# Side-chain requirements at a nanobody interface with a restriction-modification specificity domain

## The starting interface

The starting design is a 122-residue nanobody, modelled against a largely loop-built surface of a type I restriction-modification DNA specificity domain-containing protein from the Bacteroidota/Chlorobiota group. All structures and effects described here are predictions, and none rests on measured binding.

Target: MKYLLKDIATIQTGLYPSPNWLGNDVAFLQARHFDENGVLTAALLPELPLNDQTEKHLLQEGDLLFAAKGSKNFVALYRKEFGPCVASSTFLVIKLANKEVEPAYLAWFMNFPTTQKLLKGNAIGTSLPSIPKNVLQELEIDVPTPSTQHTIVKIHTLQQKATAIQMQIIELRATQIHHLLLKASQK

Starting nanobody: QVQLQESGGGLVQAGGSLRLSCAASGSIFYLDVMGWYRQAPGKEREFVATIGDEDQTHYADSVKGRFTISRDNAKNTVYLQMNSLKPEDTAVYYCAVLDDDSDGRFGEAPYWGQGTQVTVSS

Modelled complex:
């Protein structure tokens, strides 16, 4: 079944904090905290105060962050394990309203290469391109059955884990070889 | 590239009003934050007001309630309506485009205007 993103979610711009705000209550999520696949790779430190504006922008479980500004247009999934967070204004925050669409499935779909090509083809600007909110609103989402969504997410998660393990093996073997070569040079 | 041009400064009596304009050219249309800073003689440049998407506005405490920032996206222009002006508002006022992608919260701005003088006499 196909939906327009605007018909299954609301899209809101992230927060631009005041230059004078100081606090240690809420983490401020920026694009640099994520890799190109939307996986959180940096430690999060609370750096904003809890006030009326940060409270209104607090992320909730299942919210998605679309990196609209720049050359990396990934989608990240907010998880409550990140702690209290708000997204920077470089993100468009996608809040699902349709319970038949799993947030992790939508994140996978929007990160999929063909979807990414479509989004990047509609970027505007000369020095720092950005994807307009209305382009995102008009994105067509293929929504299969909940069972199929679960299966796709599960297979994707397992493939990510397998890749991470293979990279660890490569790094450990390189370390082993370096130690052996150093030991040999000292004879 | 972004170019910023301020106008609307001048001499005004205390209690009076001025409206500053900042016309921008270049790729500042979507998601960019624009703002006003000011620098009085012998002082550091200080934050006055910012405006982002969906009319997200912030004001320095010293101007809150007296100044209003607004934006006309069709003209790529930001305005600062300054009411109830005081002699301590005397400064050069600078327009800026703010980039929050690289810790822009702490006043890092890739683009600044040349400034416009506002003088408030007692």

Residues are numbered sequentially along each chain, without an antibody numbering scheme. In CDR1, Tyr30 lies on target Ile131, Pro132 and Lys133, while Asp32 pairs with target Lys69. CDR2 follows the target from Thr13 to Trp21, helped by framework Phe47. CDR3 reaches target Tyr16, Gln30, Glu47 and Thr90. Each design mutates the nanobody and is compared with the parent sequence, the best obtained up to that point.

## The CDR3 and CDR2 contacts

The first design, D103P, replaces a CDR3 aspartate that has no stable contact with the target. It is predicted to stabilize the complex and becomes the parent sequence. Pro103 packs on target Arg32, and nearby Asp101 engages target Ala31, although Arg105 loses its salt bridge to target Glu47. Removing an unpartnered charge may help, as may a change in loop shape.

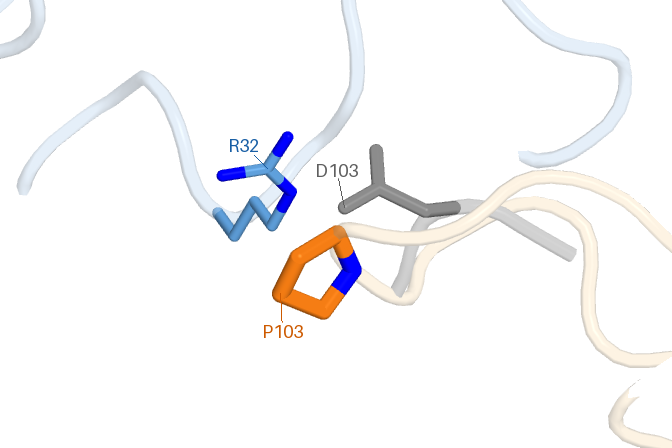
D103P near target Arg32, with the old binder laid onto the new pose; close-ups show old side chains in gray, new ones in orange and target residues in blue. Throughout, dashed lines are the polar contacts of just the one model drawn; the description keeps to bonds found in a majority of the models.

D53F and E54I together alter two CDR2 acids that hydrogen-bond to target Thr13, with Glu54 also forming a salt bridge to target Lys133. The predicted effect is much weaker binding, and the parent sequence stays. No reliable pose emerges. Hydrophobic side chains cannot supply these polar interactions, though neither mutation can be blamed individually.

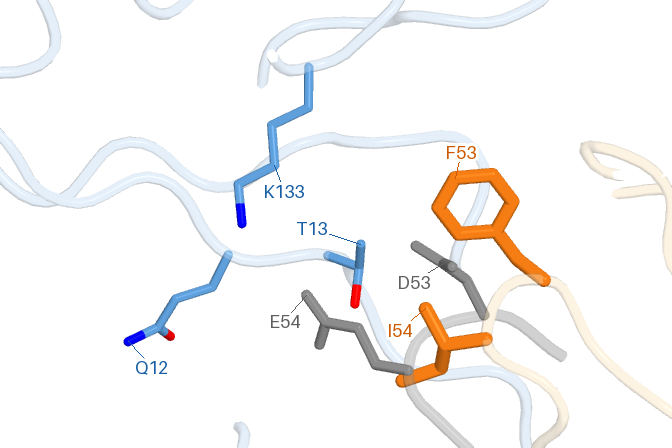
D53F and E54I with target Gln12, Thr13 and Lys133.

D101M changes a CDR3 residue that packs on target Gln30, Ala31 and Thr90 and bonds to the Ala31 backbone. Under this variant, the predicted interaction is essentially unaffected, so Asp101 is retained. Methionine only grazes target Phe28 and Gln30, but neighbouring Asp100 takes up packing on Gln30 and Thr90, which may compensate.

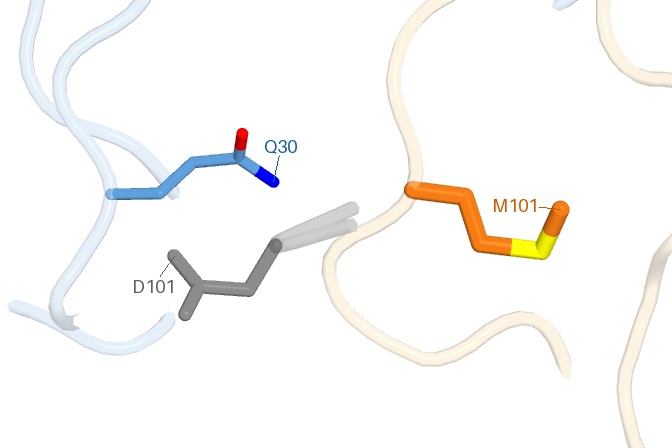
D101M beside target Gln30, with the old binder laid onto the new pose.

The next design combines Q56E and S102T. Gln56 in CDR2 hydrogen-bonds to the backbone of target Gly14 and Tyr16, while the Ser102 backbone in CDR3 bonds to target Gln30. The pair is predicted to be unfavorable and is dropped. Both new residues make only marginal contact. Glutamate lacks the hydrogen-bond donor of glutamine's amide, a plausible cause, but S102T may also contribute.

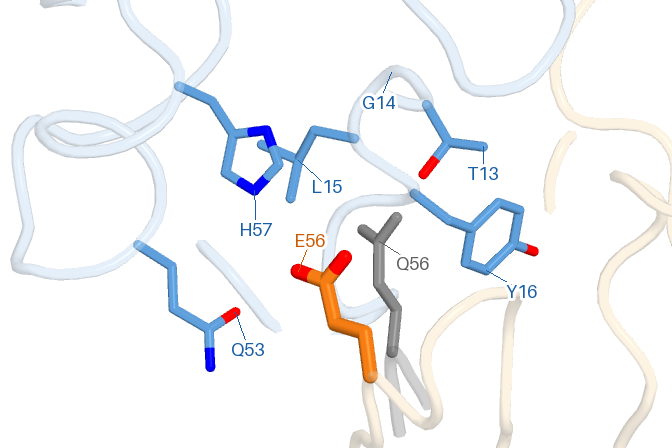
Q56E among target Thr13, Gly14, Leu15, Tyr16, Gln53 and His57.

## CDR1 and the histidine of CDR2

L31I alters a CDR1 leucine in light contact with target Thr13, Ala68, Lys69, Ser89, Thr90 and Leu92. It is predicted to destabilize the complex severely and is discarded. The variant has no dependable pose. Leucine's sparse contacts do not explain so large an effect, although branching next to the backbone may disturb the loop.

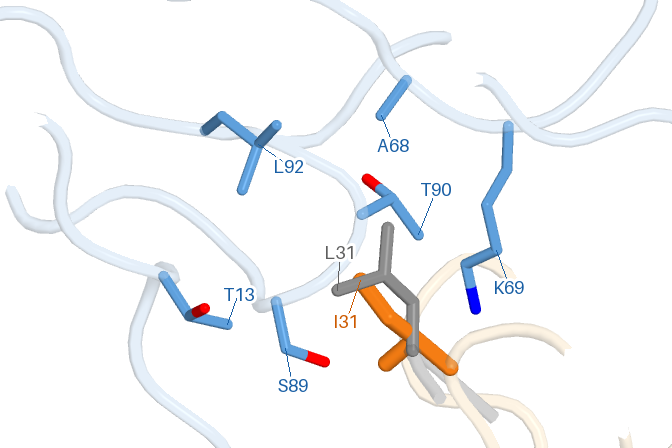
L31I amid target Thr13, Ala68, Lys69, Ser89, Thr90 and Leu92.

F29S removes a CDR1 ring that packs on target Ile124, Gly125, Leu128, Pro129 and Ser130. Predicted binding gets stronger, and this design becomes the parent sequence. Ser29 hydrogen-bonds to target Ser130, while Tyr30 and Asp53 gain contacts with target Lys133. A small polar residue may let the loop settle better than the bulky ring does.

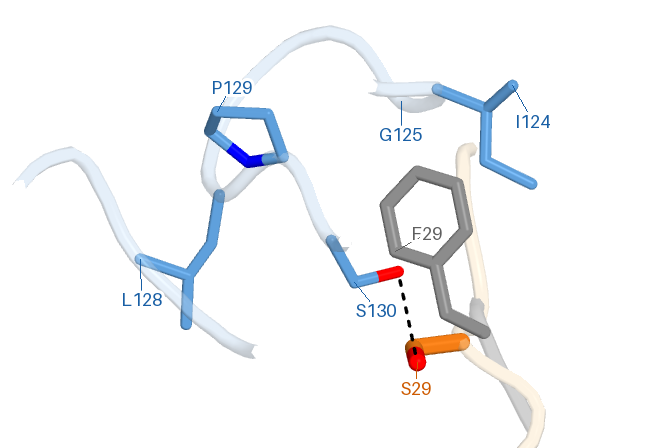
F29S against target Ile124, Gly125, Leu128, Pro129 and Ser130.

L31M revisits Leu31, which now packs on target Thr13, Ala68 and Lys69 and bonds through its backbone to target Tyr16. The modelled interaction is disfavored, and leucine stays. Methionine reaches target Thr90, Leu92 and Ser130, but Asp53 loses its salt bridge to target Lys133. The longer side chain may gain its contacts by displacing CDR2.

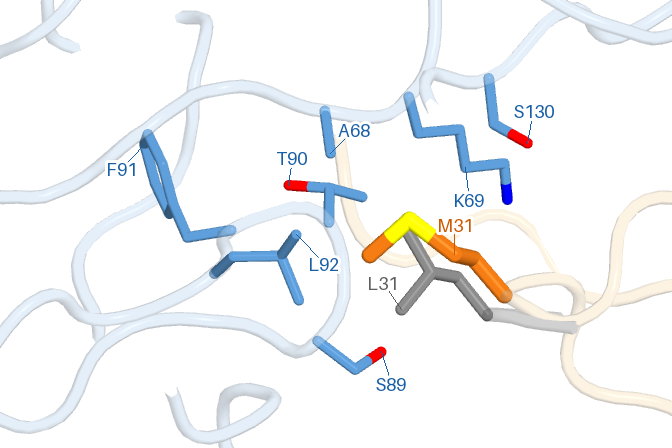
L31M with target Ala68, Lys69, Ser89, Thr90, Phe91, Leu92 and Ser130.

H58S shortens a CDR2 histidine that bonds to the backbone of target Tyr16 and Ser18 and packs on Pro17, Ser18 and Trp21. No clear effect on binding is predicted, and the parent sequence is unchanged. Serine keeps only the Ser18 packing. New contacts from Leu98 to target Tyr16 and from Asp100 to target Lys69 may offset the loss.

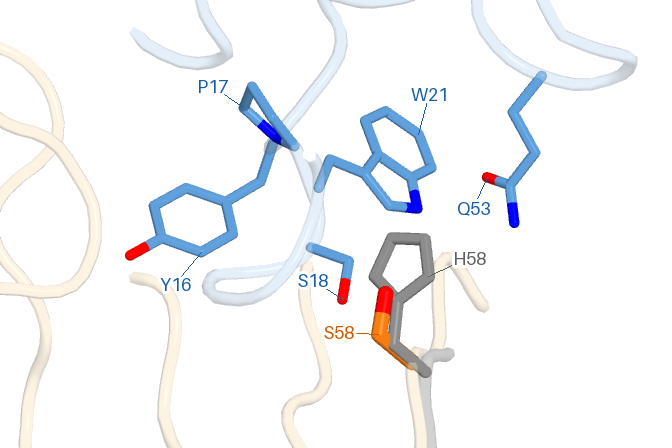
H58S near target Tyr16, Pro17, Ser18, Trp21 and Gln53.

L31F puts an aromatic ring where leucine meets target Thr13, Ala68 and Lys69. It is predicted to destabilize the complex greatly and is not kept. Phenylalanine finds no lasting contact, and Ser27, Ser29 and Tyr30 each lose a hydrogen bond to the target. Taken with isoleucine and methionine, this suggests that the position depends on leucine's shape as well as its hydrophobicity.

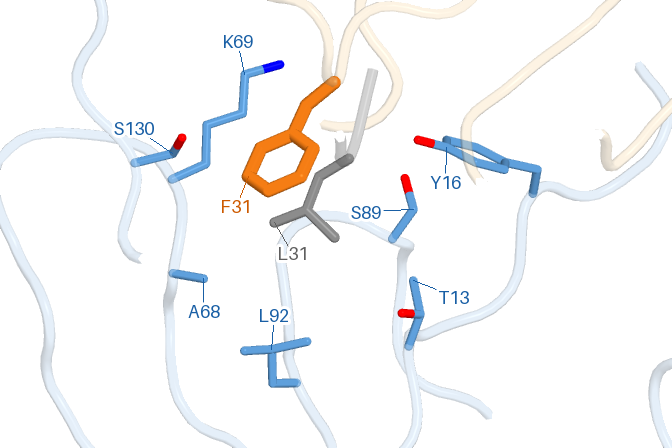
L31F with target Thr13, Tyr16, Ala68, Lys69, Ser89, Leu92 and Ser130.

S29A removes the hydroxyl from the residue that bonds to target Ser130. Binding is expected to get much weaker, so Ser29 remains. Alanine merely brushes target Leu128, and neighbouring Tyr30 and Leu31 lose contacts too. Small size alone therefore seems insufficient, and the hydrogen bond probably helps to seat CDR1.

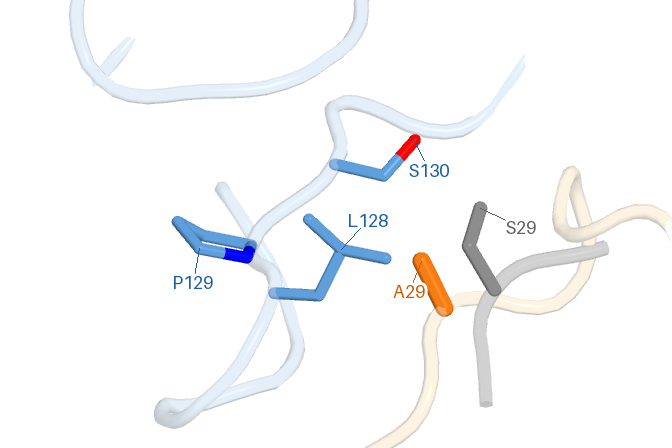
S29A beside target Leu128, Pro129 and Ser130.

Y30D replaces the tyrosine that packs on target Pro132 and Lys133 and bonds to the backbone of Ile131 and Lys133. The predicted interaction is strongly disfavored, and the mutation is dropped. Aspartate holds no steady contact despite the nearby lysine, and Glu54 loses contacts with target Gln12 and Thr13. A short acid apparently cannot replace the ring's reach and surface.

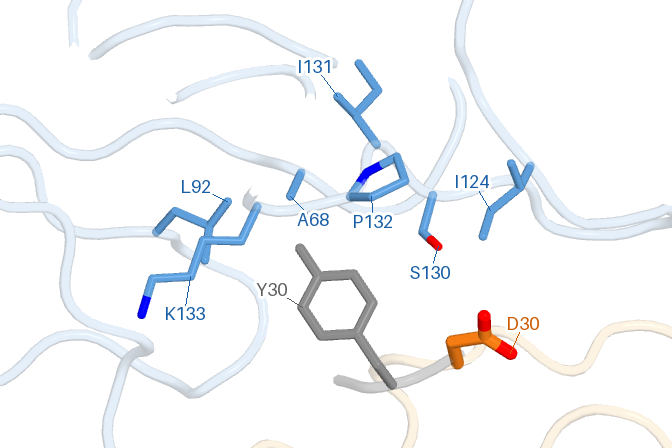
Y30D with target Ala68, Leu92, Ile124, Ser130, Ile131, Pro132 and Lys133.

## Around target Tyr16 and the flanking loops

V33P and D100A are introduced together. Val33 in CDR1 packs on target Tyr16, while Asp100 in CDR3 hydrogen-bonds to target Gln30 and Ser89. The combination is predicted to be favorable, and both mutations enter the parent sequence. Pro33 keeps the Tyr16 contact, and Ala100 packs on Ser89 and target Thr90, bonding backbone to backbone with Ser89. Asp99 also gains a salt bridge to target Lys69. A stiffer CDR1 or a closer-fitting CDR3 could be responsible, but the contributions cannot be separated.

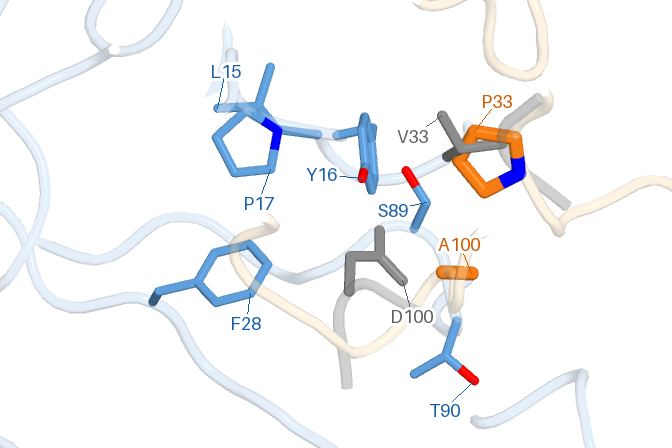
V33P and D100A with target Leu15, Tyr16, Pro17, Phe28, Ser89 and Thr90.

P103S changes the CDR3 proline, which at this stage packs on target Phe28. It leaves the modelled complex about as stable as before and is not adopted. Serine also packs on Phe28, although the salt bridge from Arg105 to target Glu47, present again in the parent, is lost. Proline's rigidity seems dispensable in this background.

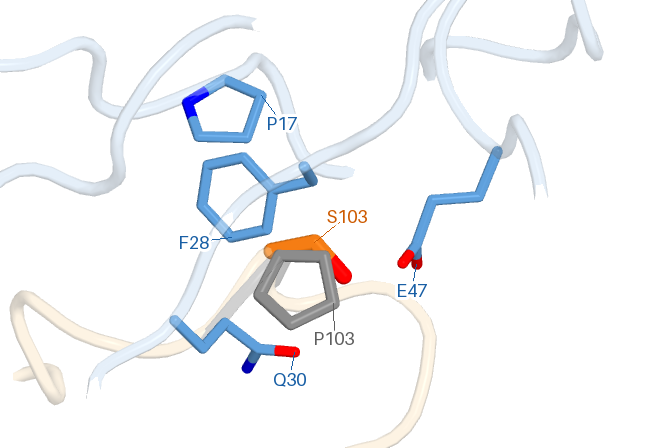
P103S near target Pro17, Phe28, Gln30 and Glu47.

S27T adds a methyl group to a CDR1 serine that only skims target Gly125, Thr126 and Ser127. Predicted binding gets neither stronger nor weaker, and serine stays. Threonine is similarly loose against Gly125 and Thr126, as would be expected at the edge of an interface.

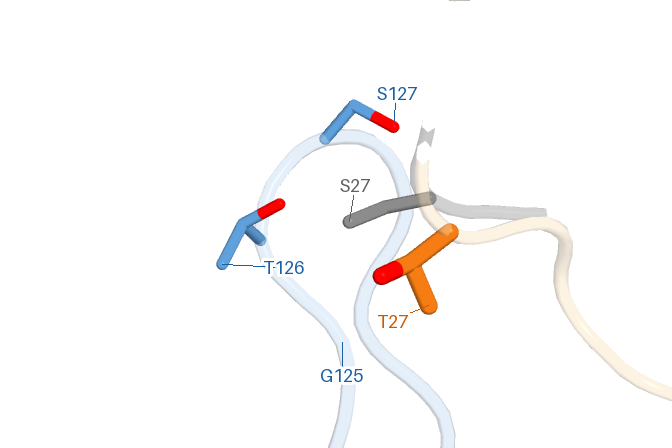
S27T beside target Gly125, Thr126 and Ser127.

Q56W replaces the CDR2 amide that bonds to the backbone of target Gly14 and Tyr16. Under this variant, the computed interaction is heavily disfavored, so Gln56 is kept. Tryptophan packs on Tyr16 but forms neither hydrogen bond, and Asp53 loses its packing on target Thr13 and its salt bridge to Lys133. As the design containing glutamate also suggests, this stretch of backbone seems to need glutamine's hydrogen-bonding pattern.

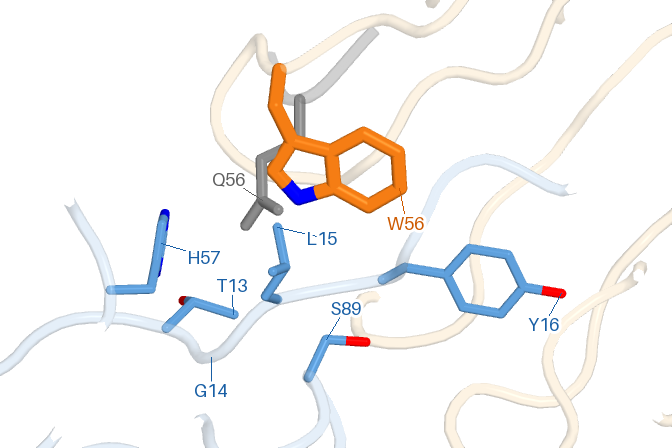
Q56W with target Thr13, Gly14, Leu15, Tyr16, His57 and Ser89.

P103L places a larger hydrophobic residue where proline meets target Phe28. It has no appreciable predicted effect and is not carried forward. Leucine extends the packing to target Glu47 and Leu48, while Arg105 loses its salt bridge to Glu47. Since proline, serine and leucine perform alike, the earlier gain at this position may owe most to removing aspartate.

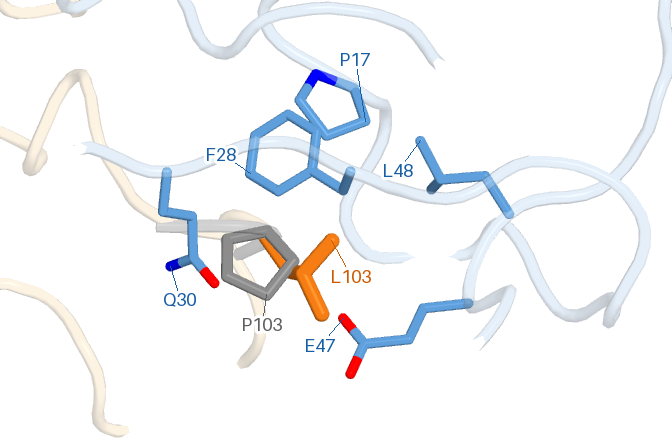
P103L with target Pro17, Phe28, Gln30, Glu47 and Leu48.

L31M is now made in the parent sequence carrying Pro33 and Ala100, where Leu31 packs on target Ala68. It is predicted to destabilize the complex and is set aside. Methionine adds packing on target Lys69, Thr90 and Ser130, but Asp53 loses its bonds to target Thr13 and Lys133. Once again, extra local contact seems to come at the expense of CDR2.

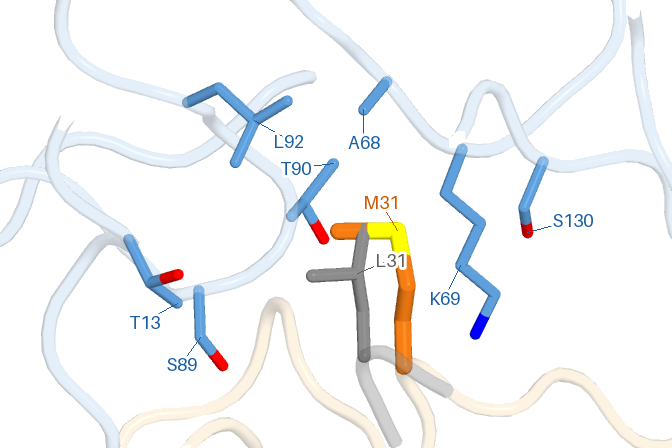
L31M with target Thr13, Ala68, Lys69, Ser89, Thr90, Leu92 and Ser130.

P33D puts an acid in place of the proline resting on target Tyr16. The expected effect is far weaker binding, and Pro33 stays. Aspartate keeps the Tyr16 contact and adds a salt bridge to target Lys69 and a hydrogen bond to Ser89. However, Ser29 loses its bond to target Ser130, and Tyr30 loses contacts with Ile131 and Pro132. The new interactions may pull CDR1 away from more valuable ones.

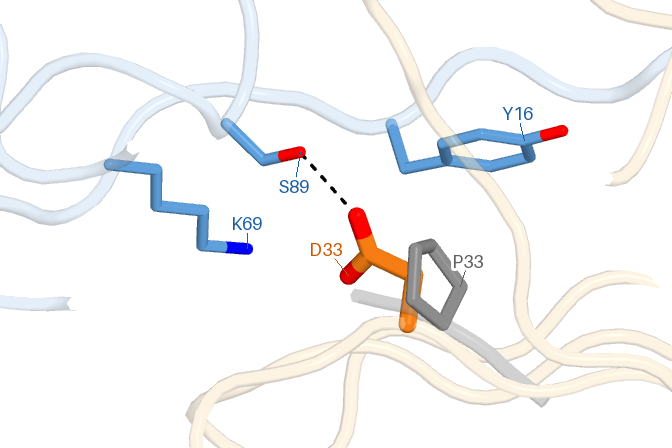
P33D with target Tyr16, Lys69 and Ser89.

## What the target asks of a binder

The best design carries F29S, V33P, D100A and D103P. It is predicted to bind far better than the starting nanobody, and its interface is modelled with confidence.

Final nanobody: QVQLQESGGGLVQAGGSLRLSCAASGSISYLDPMGWYRQAPGKEREFVATIGDEDQTHYADSVKGRFTISRDNAKNTVYLQMNSLKPEDTAVYYCAVLDADSPGRFGEAPYWGQGTQVTVSS

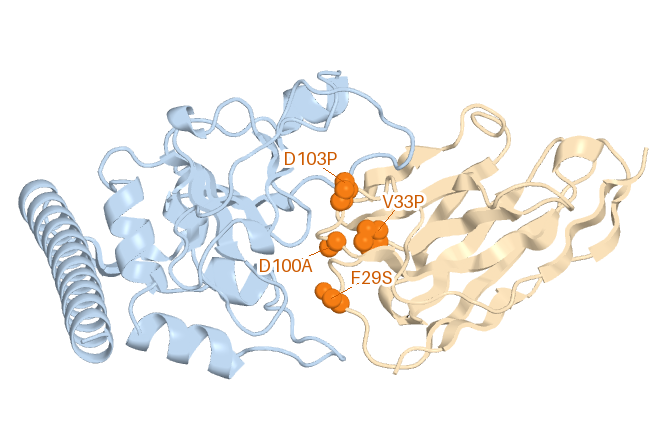
The whole final complex, with the target in pale blue, the binder in pale orange and side chains that differ from the start as orange spheres.

The predictions favor a precisely seated CDR1, with a serine hydroxyl at position 29 for target Ser130, tyrosine at 30 against target Ile131 to Lys133, and leucine at 31 beside target Ala68. In CDR2, they favor keeping the Asp53 and Glu54 pair for target Thr13 and Lys133, and glutamine at 56 for the backbone of target Gly14 and Tyr16. Proline at 33 on target Tyr16 and alanine at 100 against target Ser89 and Thr90 are favored as a pair. Asp32 and Asp99 meet target Lys69 in the final model, though neither is tested by mutation.

Binder positions 27, 58 and 101 tolerate the replacements tried, and 103 accepts several uncharged residues. The predictions argue against aspartate at 30 or 33, alanine or phenylalanine at 29, isoleucine, methionine or phenylalanine at 31, tryptophan at 56, and hydrophobic replacement of both CDR2 acids. Above all, they disfavor gaining local contacts at the cost of the binder's hold on target Thr13 and the loop from Ser130 to Lys133.